# Reading the interface between a minibinder and glutaredoxin

Glutaredoxins are small proteins that use glutathione in thiol chemistry and iron–sulfur cluster handling. The site on this one consisted of loops bearing aromatic side chains, flanked by helices rich in charged residues.

The target sequence: MGPELRESIDAFVAEHRVVLFMKGTKDAPRCGFSNTCVQILNSMNVPFADVDILANEDLRQGMKDYSSWPTFPQLYVGGEFFGGCDITVDAFKDGSLKEELERAMLE

The starting minibinder, 72 residues long: YRAYAISPRLREAALEVYEEAMRRMRREGDYEAARRYLRDGLARLGVPRKLQDYFVAQFRIDVQEDIADANQ

Structure prediction before any mutation:
């Protein structure tokens, strides 16, 4: 991953309190895992930026390198990688996702 | 939630095992062998079982998508 792409990713995840890198868009998810994360965030009324990594192969590979995580979706909260689908679901179920999102929205 | 309490070094190692499993799947066409490579590699690294299960489940989906993309 080039330094320009890394700088762009850094700026984007810092600018938006909640970012979901996903397959498809929040209005048209292309994968069940991505759809699940969208539905969780919508149910909690959390504003988030969505980024379709299927539209940009350099970004798709770049986000794997950036997070050290090989799969999508990838949820970023407060500028830091939170997790993929399974971890987001578990955190939603046990209430820790709500706590993390509330913390990020206050900062 | 602390699912990512594993060290950055362990995460990087786990990523490499995952990507190598995907390369093996593409090269050899043997899903079960690639899946075993992934599980065994993650276990050897000491990745918690819950994360192993998650990566293995995601691996199946990624392989299916990779085959579908190749057929497009």
């Amino acid at each position: 991953m080039g330094p320009e792409l890394r700088e762009s990713i850094d700026a984007f995840v810092a600018e938006h309190r909640v970012v979901l890198f996903m397959k498809g868009t929040k209005d048209a998810p292309r994968c069940g895992f991505s759809n699940t994360c969208v539905q969780i965030l919508n149910s909690m009324n959390v504003p988030f930026a969505d980024v379709d990594i299927l539209a940009n192969e350099d970004l798709r590979q770049g986000m794997k390198d950036y997070s050290s995580w090989p799969t999508f979706p990838q949820l970023y909260v407060g500028g830091e990688f939170f997790g993929g689908c399974d971890i987001t679901v578990d955190a939603f179920k046990d209430g820790s996702l709500k706590e993390e999102l509330e913390r990020a929205m206050l900062e | 939630y602390r699912a990512y309490a594993i060290s950055p070094r362990l995460r990087e190692a786990a990523l490499e095992v995952y990507e190598e499993a995907m390369r093996r799947m593409r090269r050899e066409g043997d899903y079960e062998a690639a899946r075993r490579y992934l599980r065994d590699g993650l276990a050897r690294l000491g990745v918690p079982r819950k994360l192993q299960d998650y990566f293995v489940a995601q691996f199946r989906i990624d392989v299916q998508e990779d085959i579908a993309d190749a057929n497009q």

All structures and shifts in binding described here were predicted by computation, and none was checked by experiment. Each variant was made from the best design so far, the incumbent, and compared with it. Changes always refer to the binder.

## Helices 1 and 3

The first change was Y54→E in helix 3. The starting design could not be placed reliably on the target, so the tyrosine had no known partners. Under this change, the interface was predicted to weaken. The variant could not be placed either, leaving no contacts to explain why.

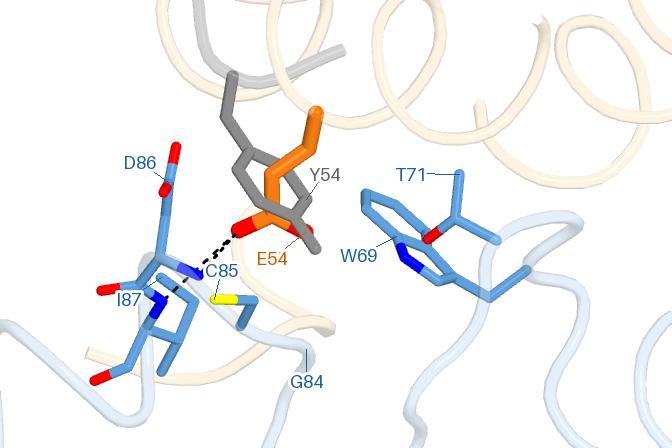
Y54→E, with the old side chain gray, the new one orange, and target residues including W69, C85 and D86 blue. Only one of the repeated predictions is pictured each time, with dashes for its possible hydrogen bonds; some don't hold up in repeat predictions, and the text doesn't count them.

E19→F swapped an acid in helix 1, its contacts also unknown, for an aromatic ring. The variant was expected to bind more weakly than the incumbent. Its position on the target remained uncertain, as did the cause.

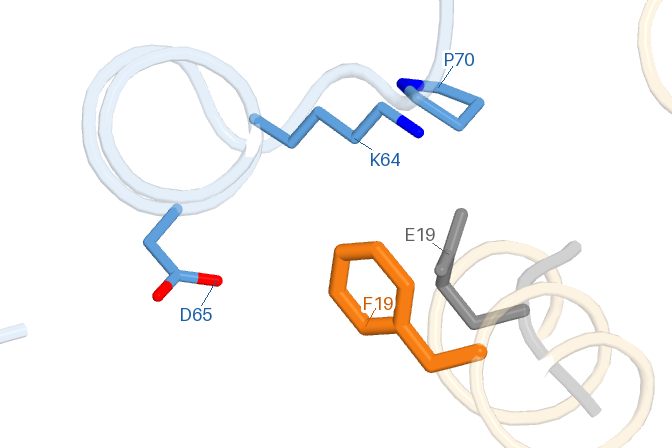
E19→F beside target K64, D65 and P70.

Y18→T shrank the neighboring tyrosine, which likewise had no assignable partners. In the model, this binder held the target less well than the incumbent. Again there was no dependable structure to interpret.

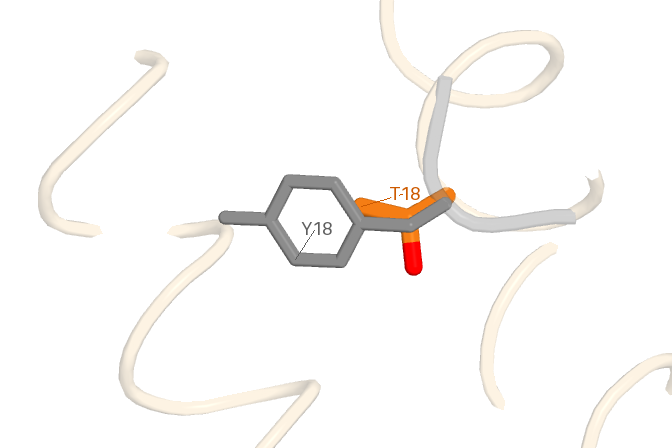
Y18→T, with the old binder overlaid on the new pose and no target residue close enough to draw.

P8→K replaced a helix 1 proline whose contacts were equally unresolved. It boosted predicted binding, and the variant became the incumbent. The binder now had a defined position on the target, although its K8 made no lasting contact there. The benefit may have been indirect, perhaps from freeing the backbone of proline's constraints.

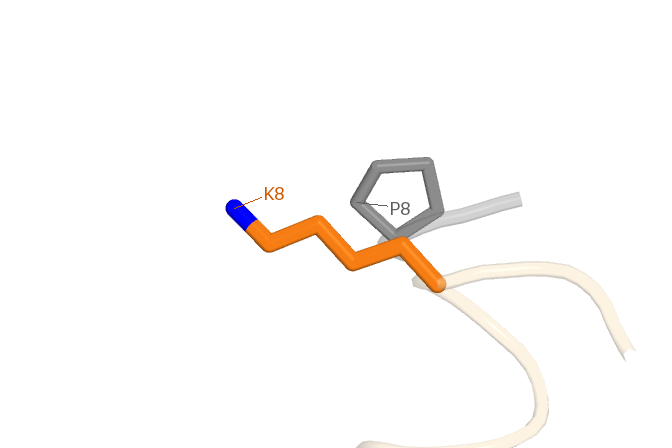
P8→K, with no target residue near enough to show.

Y54→F and Q58→W came together. Binder Y54 had rested against target F33, C85 and D86 and hydrogen-bonded to the C85 backbone. Binder Q58 had touched target F33 and T71 and bonded to the F72 backbone. Modeling suggested a large loss of affinity, and the binder no longer docked reliably. Lost hydrogen bonds or crowding by tryptophan could have been responsible, but neither change was tested alone.

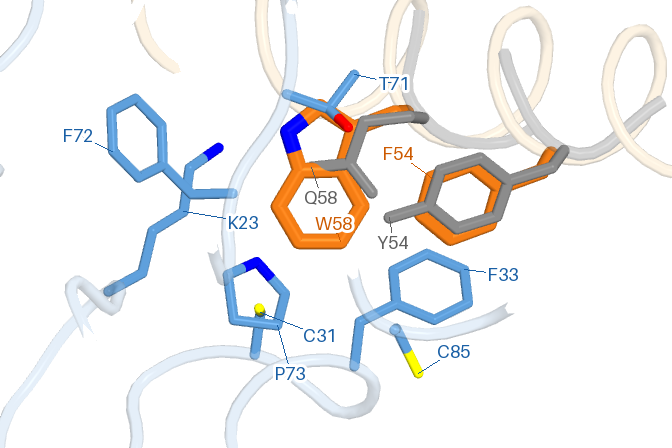
Q58→W and Y54→F among target residues including F33, T71, F72 and C85.

## Helix 3 and the N-terminal loop

K50→N replaced a lysine that formed a salt bridge with target D90. The computed interface became neither stronger nor weaker, and the incumbent stayed. The asparagine found no regular partner, suggesting that the bridge contributed little, as is common for ion pairs exposed to water.

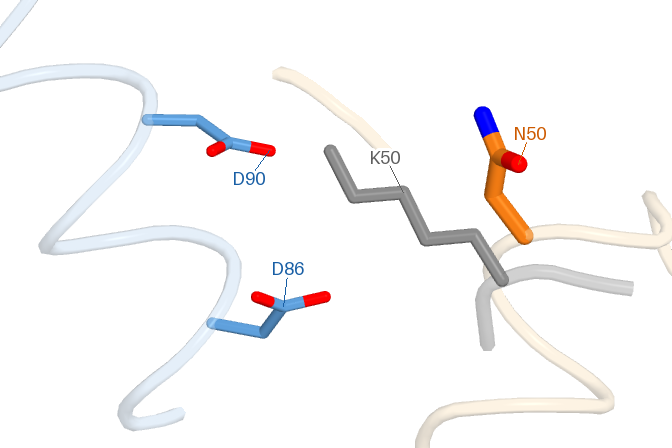
K50→N near target D86 and D90.

A3→R lengthened a loop residue that had no persistent contact with the target. Expected binding was on par with the incumbent, so the change was not kept. The arginine lay against target I87 and D90, paired with D94 and hydrogen-bonded to S96, while binder Y1 reached target S68 and W69. Losses elsewhere may have offset these gains, including the bond from binder Q58 to the target F72 backbone.

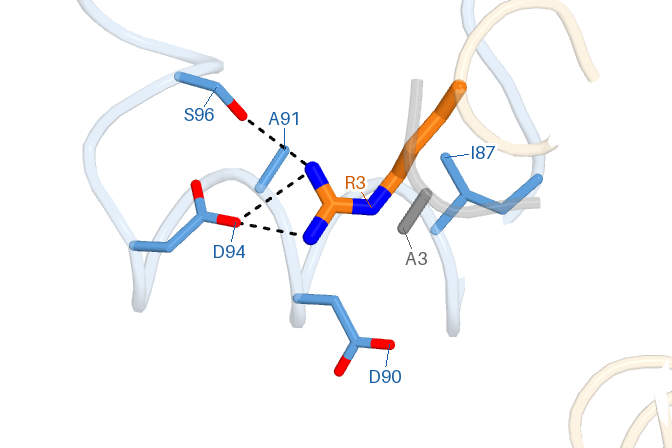
A3→R near target I87, D90, D94 and S96, with the old binder overlaid on the new pose.

Y1→M was paired with F55→Y. Binder Y1 had only grazed target D94 and S96, whereas binder F55 sat against target W69, P70 and T71. This binder was predicted to stick less well than the incumbent, and its placement became uncertain. A hydroxyl may have been unwelcome on that largely nonpolar patch, though the methionine could also have contributed.

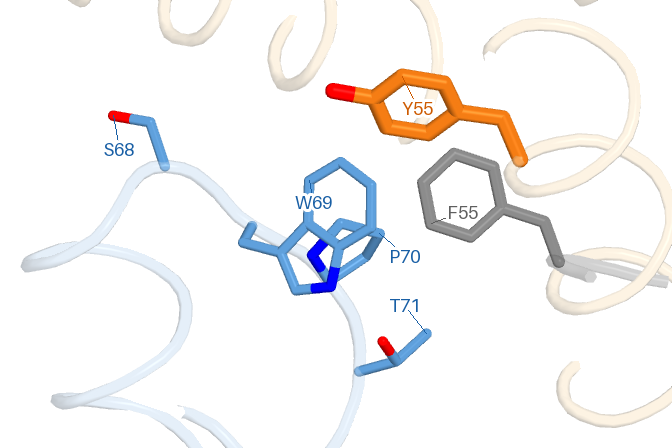
F55→Y beside target S68, W69, P70 and T71.

## Along the face of helix 3

Y54→E was next made in the binder carrying K8, where the tyrosine touched target F33, C85 and D86 and bonded to the C85 backbone. Here it greatly boosted predicted binding and was carried forward.

The glutamate kept those neighbors but hydrogen-bonded to the backbone of target D86, despite the like charge of that residue's side chain. Target C85 and D86 lie at the start of a helix, where free backbone NH groups often welcome a carboxylate, and this plausibly outweighed the repulsion. The same change had fared worse in the starting design, so its value apparently depended on the binder already being well seated.

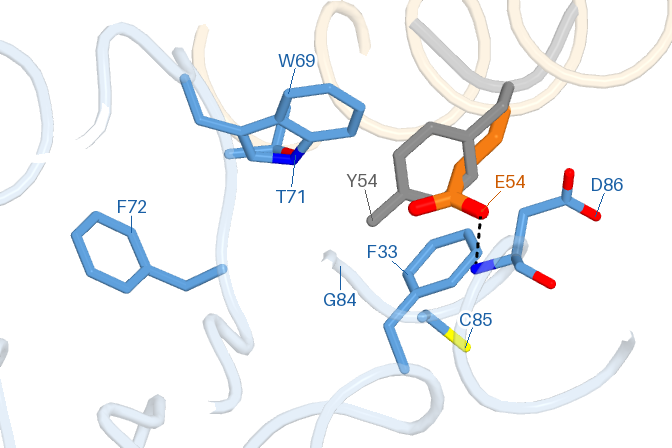
Y54→E among target residues including F33, G84, C85 and D86.

E54→I put a branched hydrocarbon in place of the glutamate bonded to the target D86 backbone. Modeling indicated a steep drop in affinity, with no trustworthy placement. Isoleucine's side chain cannot accept a hydrogen bond, which fit the idea that this spot needed more than packing.

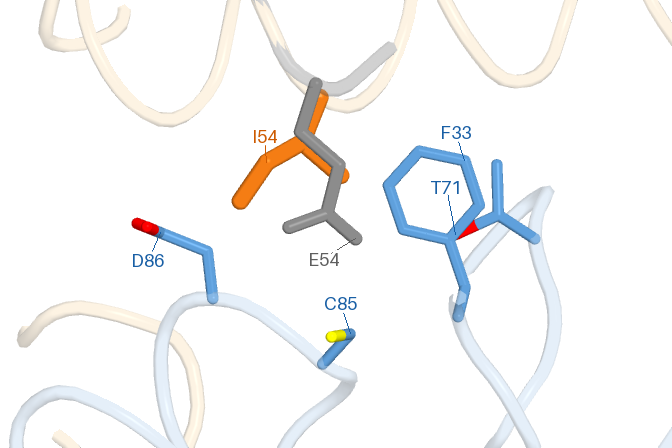
E54→I near target F33, T71, C85 and D86, with the variant overlaid on the earlier pose.

E65→W, farther along the helix, replaced a glutamate that formed salt bridges with target K23 and R60. The predicted interface became much weaker. Tryptophan leaned on the target's L54 and R60, but that packing was probably a poor substitute for a negative charge facing a basic patch.

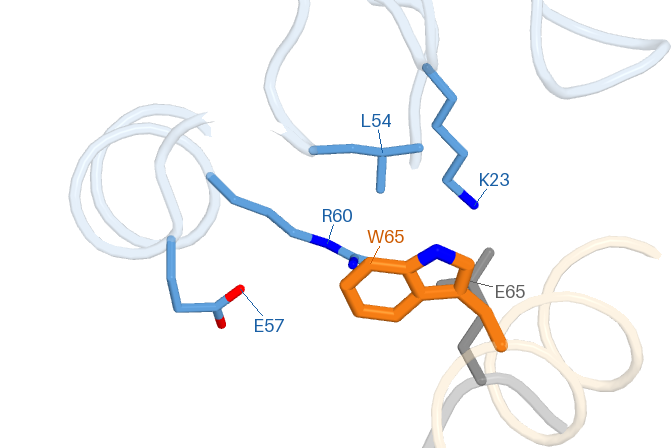
E65→W with target K23, L54, E57 and R60.

## The central contacts and their rim

Y1→L and A14→I altered two residues that had no consistent target contact in the incumbent. The variant was expected to bind more strongly, and both changes were kept. The leucine met target E100 and the isoleucine met target P70, while binder L51 and A57 gained contacts with target D86 and F33, respectively. Broader packing likely helped, though neither change could be credited individually.

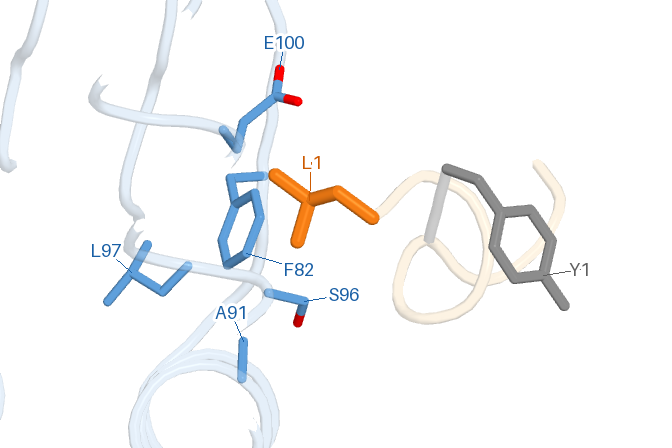
Y1→L near target F82, A91, S96, L97 and E100.

E54→H exchanged the glutamate lying against target F33, C85 and D86 for a polar ring. The modeled binder gripped less well than the incumbent. Histidine kept those neighbors but lacked the backbone hydrogen bond, a likely reason for the decline. Binder L51 also lost touch with target W69, and binder A57 with target F33, while binder K8 gained a hydrogen bond to target S68.

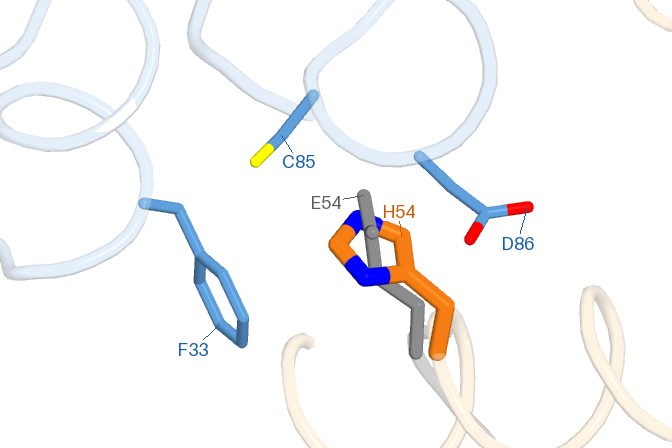
E54→H beside target F33, C85 and D86.

Y4→F came with K50→R. The tyrosine had covered target I87, A91 and S96, and the lysine had bridged target D86 and D90. Together they left predicted binding about the same and were not adopted. Arginine preserved both bridges, while phenylalanine merely brushed target F82. Either the tyrosine's packing mattered little or the arginine compensated.

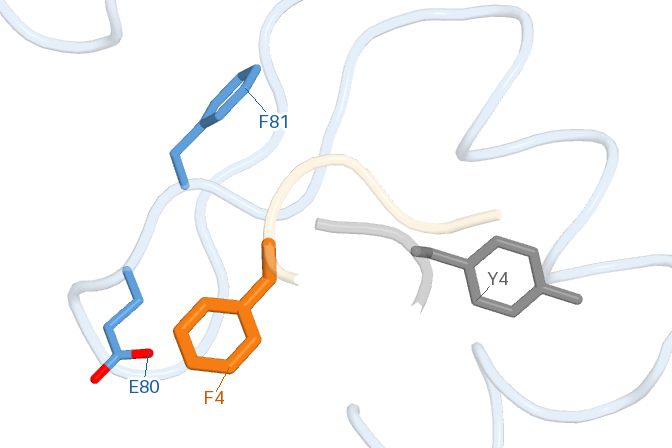
Y4→F near target E80 and F81, with the old binder overlaid on the new pose.

K8→E and L15→Y both fell in helix 1. The lysine had lightly touched target S68, and the leucine had nestled against target K64, S68 and P70. Modeling suggested that the binder lost affinity. Tyrosine kept the leucine's partners and added a hydrogen bond to target D65, but binder I14 parted from target P70, and the new glutamate had no stable partner. The larger ring may have displaced its neighbor, or the charge reversal may have been costly.

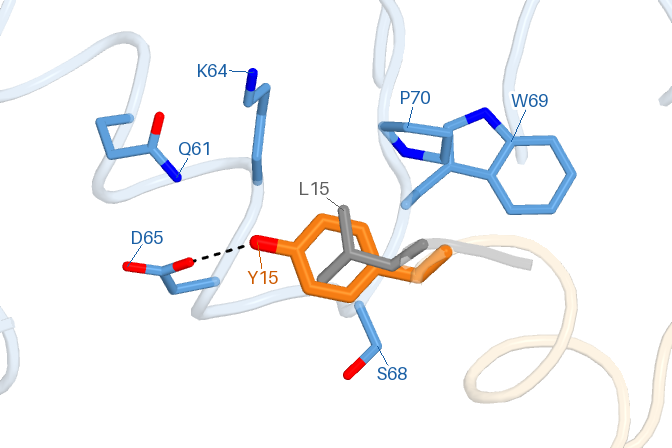
L15→Y among target residues including K64, D65, S68 and P70.

L51→N put a polar side chain where leucine contacted target W69 and D86. The computed interface was about as strong as before, and the incumbent stood. Asparagine hydrogen-bonded to target D86, binder K50 lost its bridge to that residue, and binder R2 gained one to target D94. These exchanges may have roughly canceled.

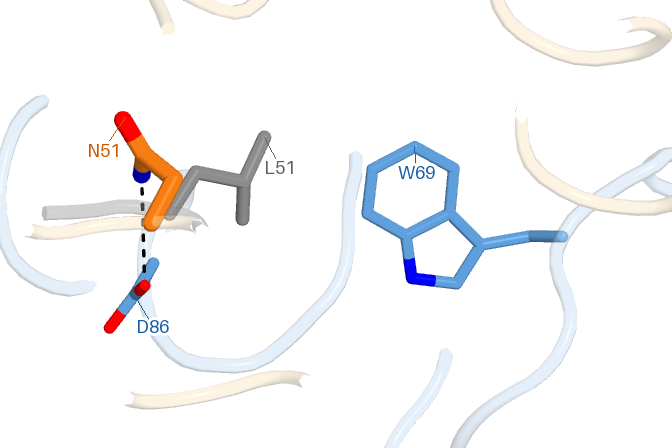
L51→N with target W69 and D86.

Y4→K replaced the loop tyrosine resting on target I87, A91 and S96. The variant was expected to match the incumbent in binding and was not retained. Lysine gave up that packing and sat near the like charge of target R103. Such tolerance suggested that this position carried little of the interface.

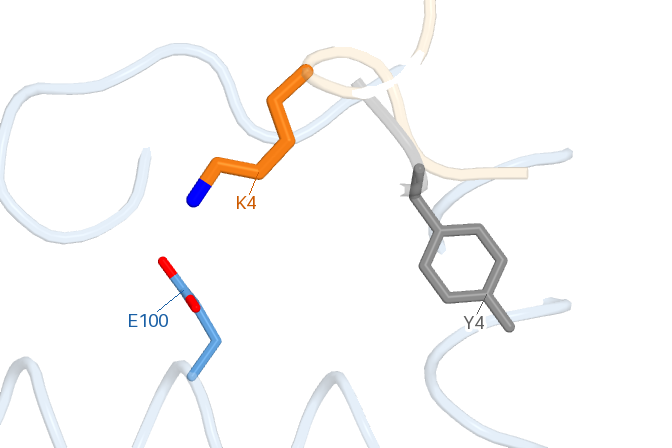
Y4→K near target E100, with the old binder overlaid on the new pose.

E54→F substituted a nonpolar ring for the glutamate that touched target F33 and C85 and bonded to the D86 backbone. This binder was predicted to adhere less well than the incumbent. Phenylalanine contacted target C85 and D86 without a hydrogen bond, and binder K50 lost its bridge to target D86. Of the side chains tried here, only glutamate was seen bonding to the D86 backbone, which may explain its advantage.

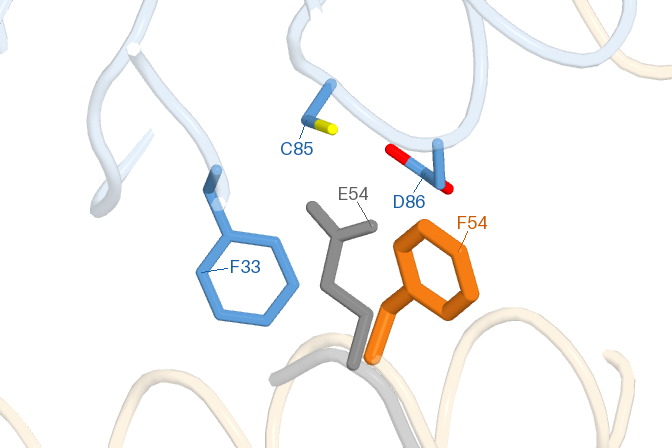
E54→F beside target F33, C85 and D86.

## The whole interface

The best design combined Y1→L, P8→K, A14→I and Y54→E. Its predicted binding was far better than that of the starting design, and its interface was modeled with confidence.

Its sequence: LRAYAISKRLREAILEVYEEAMRRMRREGDYEAARRYLRDGLARLGVPRKLQDEFVAQFRIDVQEDIADANQ

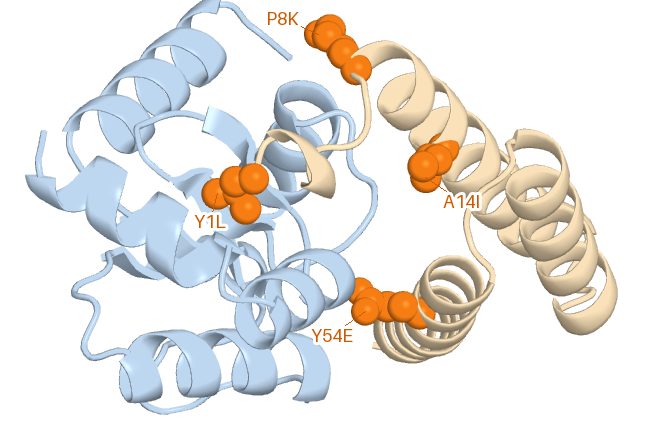
The final complex, with the target pale blue, the binder pale orange and side chains that differ from the start as orange spheres.

The predictions favored a binder anchored through helix 3, with glutamate at position 54 accepting a hydrogen bond from the target D86 backbone, and glutamate at 65 joining binder D62 against target K23 and R60. Between them, binder F55 covered target W69, P70 and T71, and binder Q58 bonded to the target F72 backbone. Both looked worth preserving, though each was changed only as part of a pair.

In helix 1, the models preferred lysine over proline at position 8, with binder I14, L15 and Y18 gathered around target P70 and binder E19 paired with target K64. Leucine at 1 and isoleucine at 14 were favored together. Binder positions 3, 4, 50 and 51 tolerated the substitutions tried.

The predictions argued against rings or isoleucine at binder position 54, aromatics in place of the acids at 19 and 65, and threonine at 18. They favored nonpolar packing over the target's tryptophan–proline loop, surrounded by polar side chains matched to its backbone and basic residues.